# Shaping a minibinder against an Algoriphagus receiver domain

The target, a putative response regulator receiver domain protein from Algoriphagus: MAVGSNLKVVSIDDDRIQHILVKKRMQMVDPTIETISFDEPQNALEWLAENKAHLILMDLNFPELSGWELLLEIQKITETPLVILTGNISPFELQKKEEYPQVIRLLEKPISASHIEEIISQIVT

The starting minibinder, 86 residues long: SKEEEAKKKAIEKFKKFVEKLRKKYGVKVDMKVVKLRPDKYEIIITFTDKKGKEVKFKFIVEEAMEDAPDIMKELEEEAEEVAKQQ

Predicted starting complex, target first:
Amino acid sequence: MAVGSNLKVVSIDDDRIQHILVKKRMQMVDPTIETISFDEPQNALEWLAENKAHLILMDLNFPELSGWELLLEIQKITETPLVILTGNISPFELQKKEEYPQVIRLLEKPISASHIEEIISQIVT
Amino acid sequence: SKEEEAKKKAIEKFKKFVEKLRKKYGVKVDMKVVKLRPDKYEIIITFTDKKGKEVKFKFIVEEAMEDAPDIMKELEEEAEEVAKQQ
């Protein structure tokens, strides 16, 4: 892993606890990573329209929007690599992921330090 | 198994903590455990204010629960906030 990567990671999840856990795990792996958290998908879309991120982490479940719909909107704005975090992975999600090359990983919560290390290595190579 | 017993202990720890928050702050807070699959559980803690507005906190049950202090800090901050609105 490159020391001092200075990566900018966008995290989209309507649950405040998840942002705290994601930020904690990112800091454990690389303290230079900046994690930018959005509770509301629309705010994330507005930010991504004006700014660049190196990685997007997103949940699939939002109160009034499916994560797959959000993914389609993100795809219109940026090519930034995307990781989906979900509580449980079903065959449907595994198959649907293949339709979206922007999605580089489908992971179950909670995200682990080893998964973050692998993802960072993939995007900085 | 040892893993299953550790997860049950973690669930009980949060259950007692939620009861403590309810007593200390006089707020409506409820906890439920959702079985996502045979060896994976999610805790959902819901705060409800006097107007019926809900705030939910969700997290996966882990054997060691290394994140428990951070989670408990956030739960107590929300209990305090809800209590101020009452």

The target's site has a helix where nonpolar I17, I20 and L21 sit among basic R16, K24 and R25, with D15 and Q18 nearby. Alongside lie loop residues G87, N88, K109 and P110, and strand residue E108. The binder meets this surface with its strands, a loop and its second helix. Every structure and binding outcome here is a computer prediction, with no assay behind it.

## The second helix and its neighbors

Binder loop residue K58 hydrogen-bonds through its backbone to target D15 and Q18. On the second helix, E62 touches target P110, I71 touches I17, and E74 meets R16, I17 and I20. Would K58N, E62Y, I71V and E74Y together be a step backward?

Yes, predicted binding worsens greatly. The variant has no reliable placement on the target, so its contacts cannot tell us why.

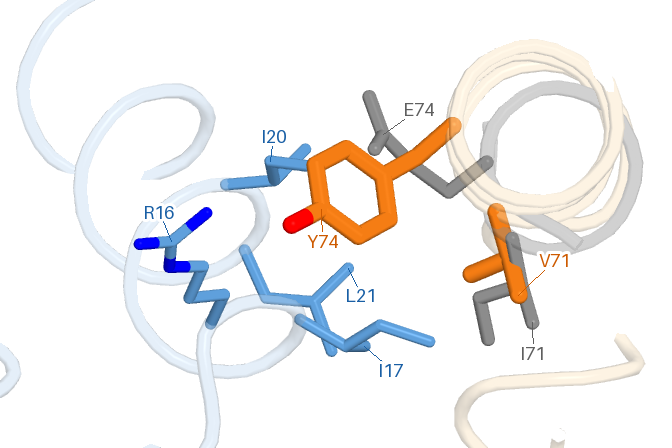
E74Y and I71V near target R16, I17, I20 and L21, with old side chains gray, new ones orange and target residues blue. The close-ups each come from a single predicted structure, whose polar contacts are dashed; the discussion ignores those that don't recur across predictions.

On the binder's strands, K40 pairs with target E108 and bonds to the backbone of G87 and K109, while F57 covers R16 and I17. Loop residue I60 touches target K109 and P110, and helical D67 meets L21, K24 and R25. Would K40A, F57I, I60M and D67E make a stronger or weaker binder?

Much weaker, by prediction. M60 and E67 keep their partners, but I57 loses target R16 and A40 makes no lasting contact. Losing the lysine's polar network may matter, although no swap is isolated.

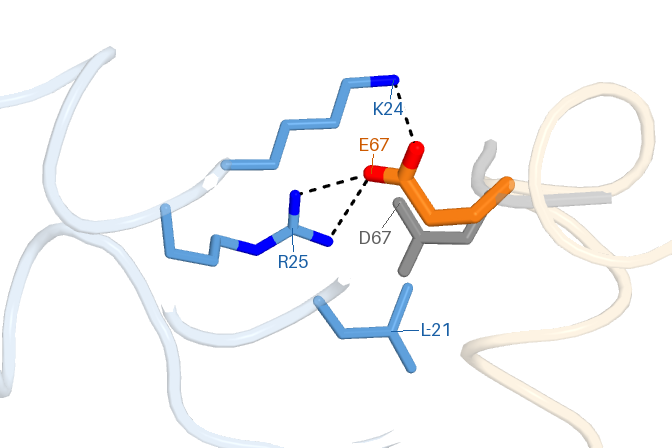
D67E beside target L21, K24 and R25.

Binder E74 forms a salt bridge with target R16 and lies against I17 and I20. True or false: E74F would boost affinity?

True, predicted affinity rises sharply, and this variant becomes the current lead. F74 rests against all three residues, and its ring probably covers the isoleucines better than a carboxylate, which is costly to shield from water. Binder E63 also gains contacts with target Q18 and L21, and binder L36 with N88.

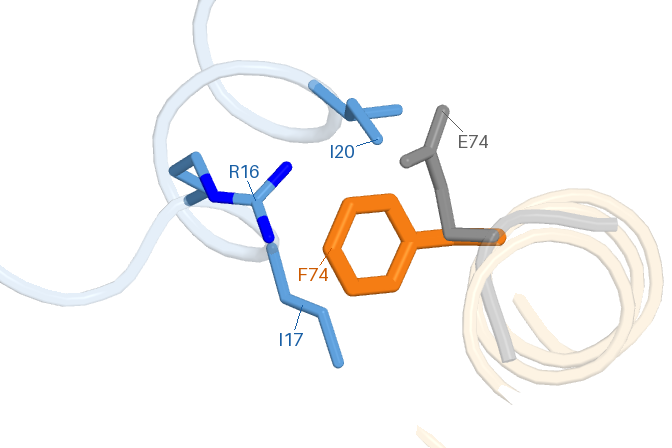
E74F beside target R16, I17 and I20.

## The loop and the acidic patch

The backbone of binder K58 bonds to target D15. Is it true that K58R would leave binding unaffected?

Yes, modelled binding is essentially unaffected, and the current lead keeps its lysine. Arginine makes the same backbone bond, which likely explains the tolerance.

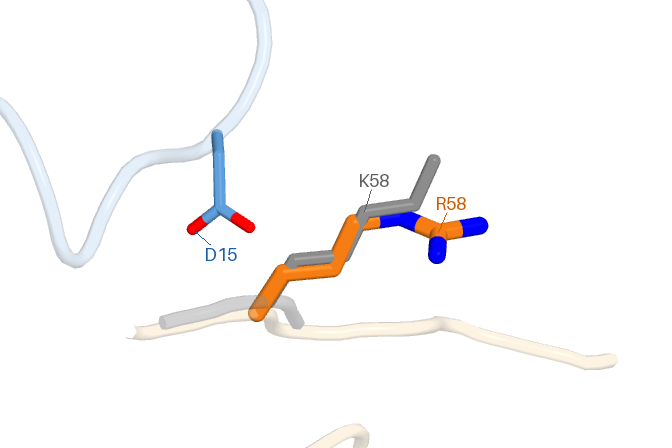
K58R beside target D15.

Beyond K58 and its bond to target D15, binder E62 touches P110, E63 bonds to Q18 while touching L21 and P110, and D70 pairs with K24. With K58L, E62V, E63S and D70N, is binding increased, decreased or unchanged?

Greatly decreased, in the prediction. The backbone bond survives, but V62 loses contact, S63 retains only target L21, and N70 merely grazes K24. The missing polar links are a plausible cause.

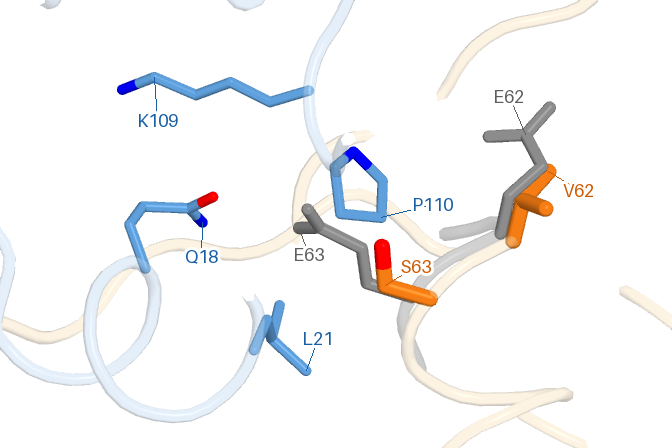
E63S and E62V near target Q18, L21, K109 and P110.

Binder E62 leans on target P110, while E66, D67 and D70 supply salt bridges to the target's K24 and R25. Would E62F, E66W, D67Q and D70W set the binder back?

Yes, computed binding worsens markedly. W66 reaches target M28, Q67 touches L21 and W70 lies against K24, while F62 finds no stable partner. The new packing apparently cannot replace the salt bridges.

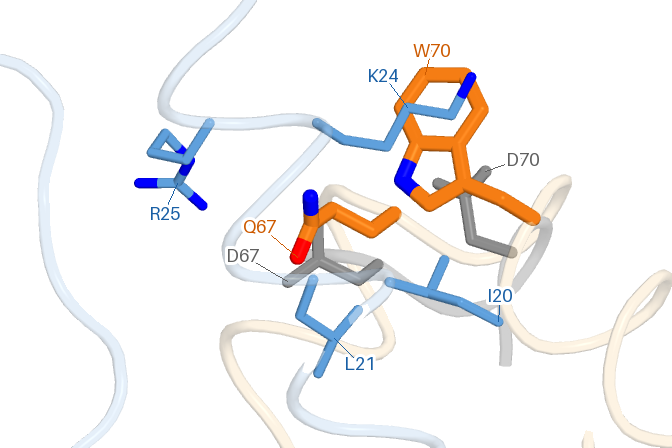
D67Q and D70W near target I20, L21, K24 and R25.

Binder I60 sits against target G87 and K109, E63 bonds to Q18, D67 pairs with K24 and R25, and helical E78 pairs with R16. With I60Y, E63D, D67K and E78D, would you call the binder stronger or weaker?

It is predicted to be far weaker, with no dependable bound arrangement. A lysine facing the target's basic residues may be repelled, but any of the swaps could contribute.

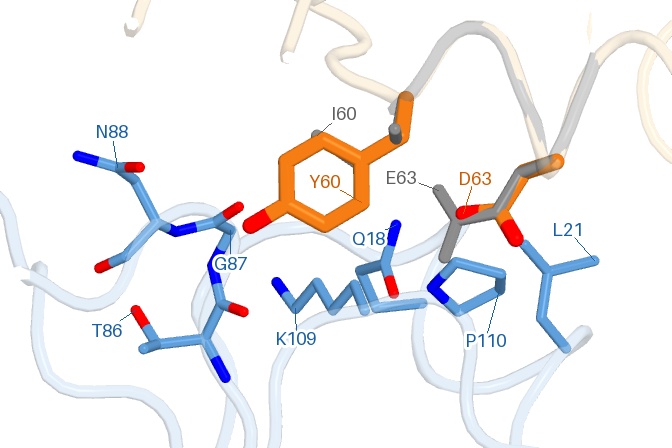
I60Y and E63D, overlaid on the earlier design's pose, near target Q18, L21, G87, K109 and P110.

## Around the target's I17

Binder F74 covers target R16, I17 and I20. True or false: F74H would raise affinity?

False, predicted affinity falls steeply. H74 still touches the isoleucines but loses R16. Its smaller, more polar ring probably suits this greasy patch less well.

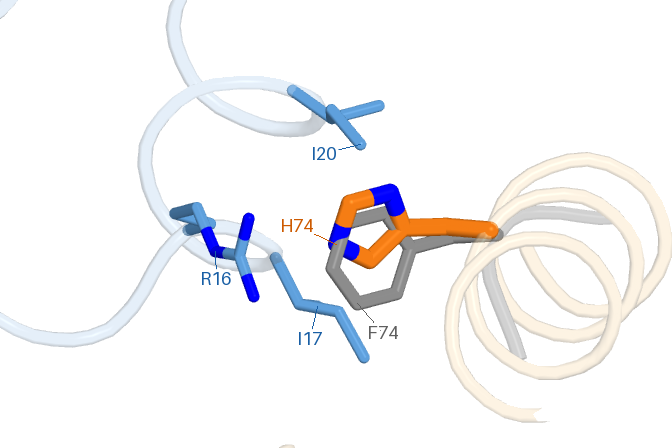
F74H beside target R16, I17 and I20.

Binder L36, on the first strand, touches target N88. K58 and E63 bond to target D15 and Q18 respectively, and F74 covers the isoleucine patch. Would L36F, K58D, E63Q and F74L leave binding unaffected?

No, expected binding drops a long way. The modelled complex is too uncertain to offer an explanation, and leucine at 74 cannot be judged separately.

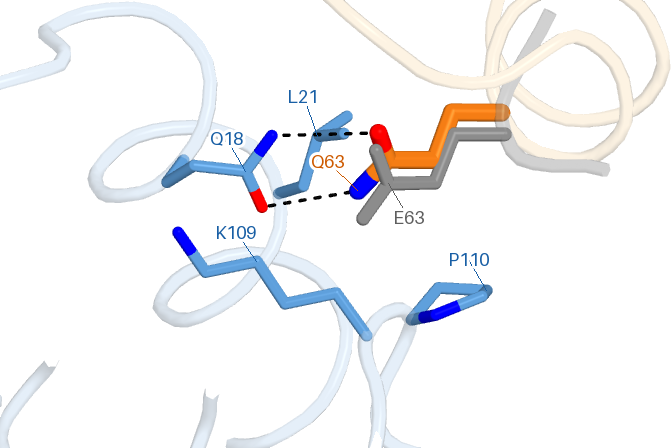
E63Q near target Q18, L21, K109 and P110.

Binder F57 and loop residue F59 both touch target I17, whereas V27, in a loop, and M65, on the second helix, have no lasting target contact. Do V27I, F57Y, F59P and M65I leave binding increased, decreased or unchanged?

Predicted binding is increased, and all four swaps enter the current lead. Y57 keeps target I17, adds D15 and hydrogen-bonds to R16. P59 still touches I17, while I27 and I65 remain off the interface. Proline may steady the loop, though its effect is not isolated.

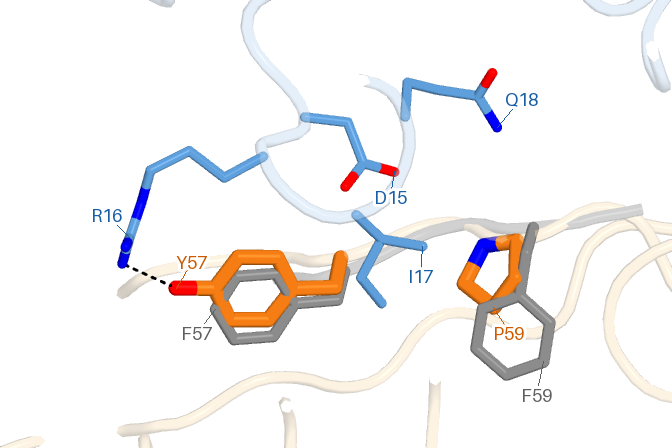
F57Y and F59P near target D15, R16, I17 and Q18.

Binder K40 holds target E108 and K109, P59 touches I17, E66 pairs with R25, and I71 meets I17 and L21. Would K40R, P59L, E66V and I71W be a step backward?

Yes, a large one in predicted binding. R40 and W71 keep their partners, but L59 and Y57 lose target I17, and V66 only brushes R25 and P110. A shifted loop and the missing salt bridge could both contribute.

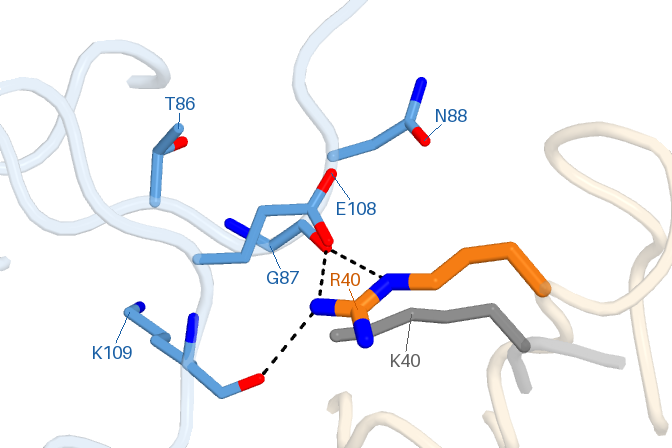
K40R near target G87, N88, E108 and K109.

Binder Y57 touches target D15 and I17 and bonds to R16. Would Y57F give a stronger or weaker binder?

Neither, as predicted binding is comparable, and the current lead keeps tyrosine. F57 rests against target R16 and I17 without the hydrogen bond. That bond seems dispensable, suggesting that the earlier gain lies among V27I, F59P and M65I.

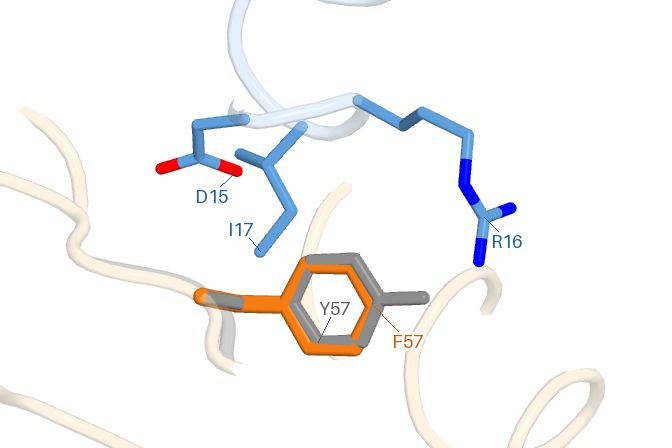
Y57F beside target D15, R16 and I17.

## Across the strands and the helix face

Binder Y57 and K58 engage the target around D15, E63 bonds to Q18, and D67 pairs with K24 and R25. True or false: Y57D, K58M, E63M and D67R would boost affinity?

False, computed affinity plunges, and no trustworthy complex emerges. Repulsion is one possibility, since the swaps put an acid near target D15 and a base near K24 and R25.

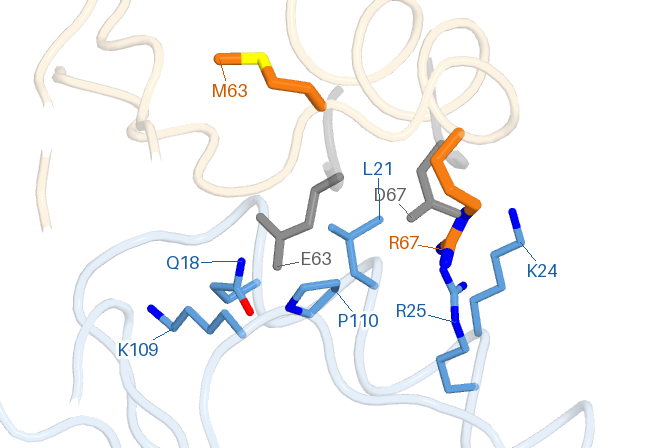
D67R and E63M, overlaid on the earlier design's pose, near target Q18, L21, K24, R25 and P110.

Binder L36 touches target G87 and N88, and helical L75 grazes I17. K9, on the binder's first helix, and T46, on its second strand, make no regular target contact. Is it true that K9E, L36I, T46K and L75I would leave binding unaffected?

No, predicted binding drops. I75 settles against target I17, but binder P59 loses that contact, Y57 loses its bond to R16, and I36 keeps only N88. These small shifts point to no single cause.

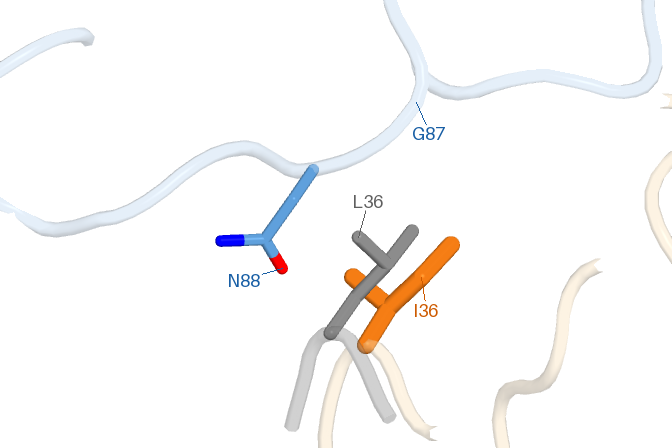
L36I beside target G87 and N88.

Binder E63 bonds to target Q18 and touches L21 and P110. How would you classify binding after E63Y: increased, decreased or unchanged?

Decreased, by prediction. Y63 touches target L21, R25, K109 and P110 and bonds to the backbone of I111, but gives up Q18, while binder L36 loses G87. Glutamate's hydrogen bond and charge may be worth more than the added packing.

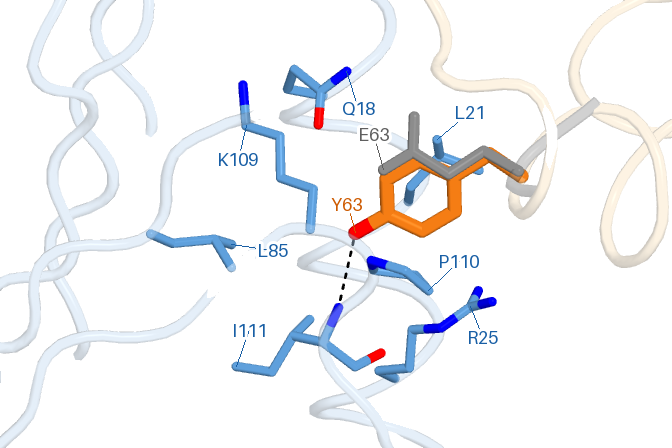
E63Y near target Q18, L21, R25, K109, P110 and I111.

Binder K58 bonds to target D15, D70 pairs with K24, I71 covers I17 and L21, and E78 pairs with R16. Would K58E, D70M, I71V and E78R set the binder back?

Yes, predicted binding worsens severely, and the binder's placement becomes uncertain. Removing acids that face basic residues is a plausible reason, though there are no reliable contacts to confirm it.

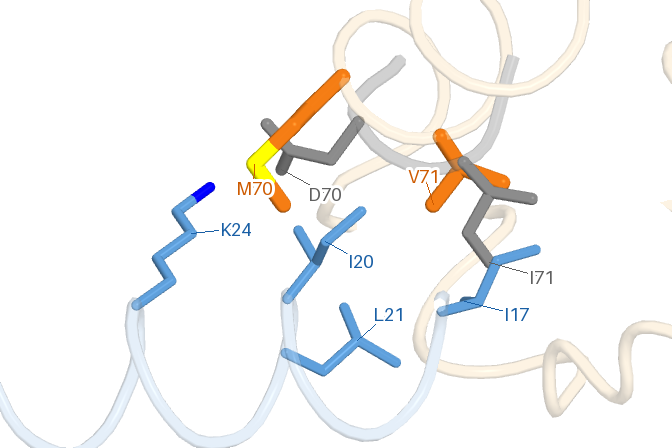
D70M and I71V near target I17, I20, L21 and K24.

## The whole interface

The best design carries V27I, F57Y, F59P, M65I and E74F. Its interface is confidently modelled, and it is predicted to bind far better than the start.

Its sequence: SKEEEAKKKAIEKFKKFVEKLRKKYGIKVDMKVVKLRPDKYEIIITFTDKKGKEVKYKPIVEEAIEDAPDIMKFLEEEAEEVAKQQ

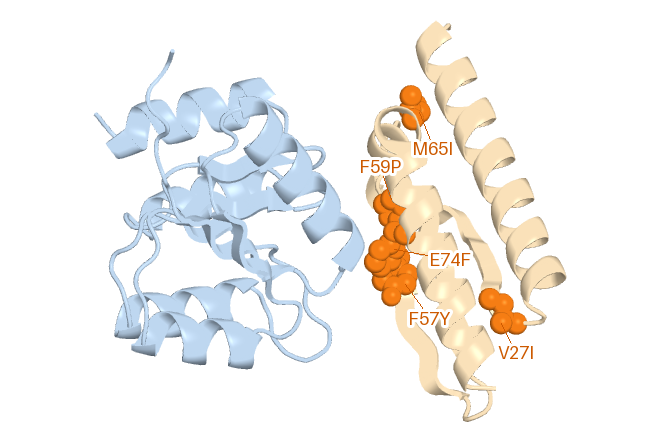
The final complex, with the target pale blue, the binder pale orange and side chains that differ from the start as orange spheres.

The predictions favor nonpolar cover for the target's I17, I20 and L21. The clearest evidence is for phenylalanine at binder position 74, which does far better than glutamate or histidine. Binder I71 and P59 add to that cover, and either phenylalanine or tyrosine serves at 57. Position 58 bonds through its backbone and accepts lysine or arginine.

Around this center, the predictions favor glutamate at binder position 63, facing target Q18. With less certainty, because these positions change only in groups, they favor acids at 66, 67, 70 and 78 facing target R25, K24 and R16, and lysine at 40 facing E108. They argue against a polar side chain at 74, against neutralizing or reversing those acids, and against trading the bond at 63 for bulkier packing.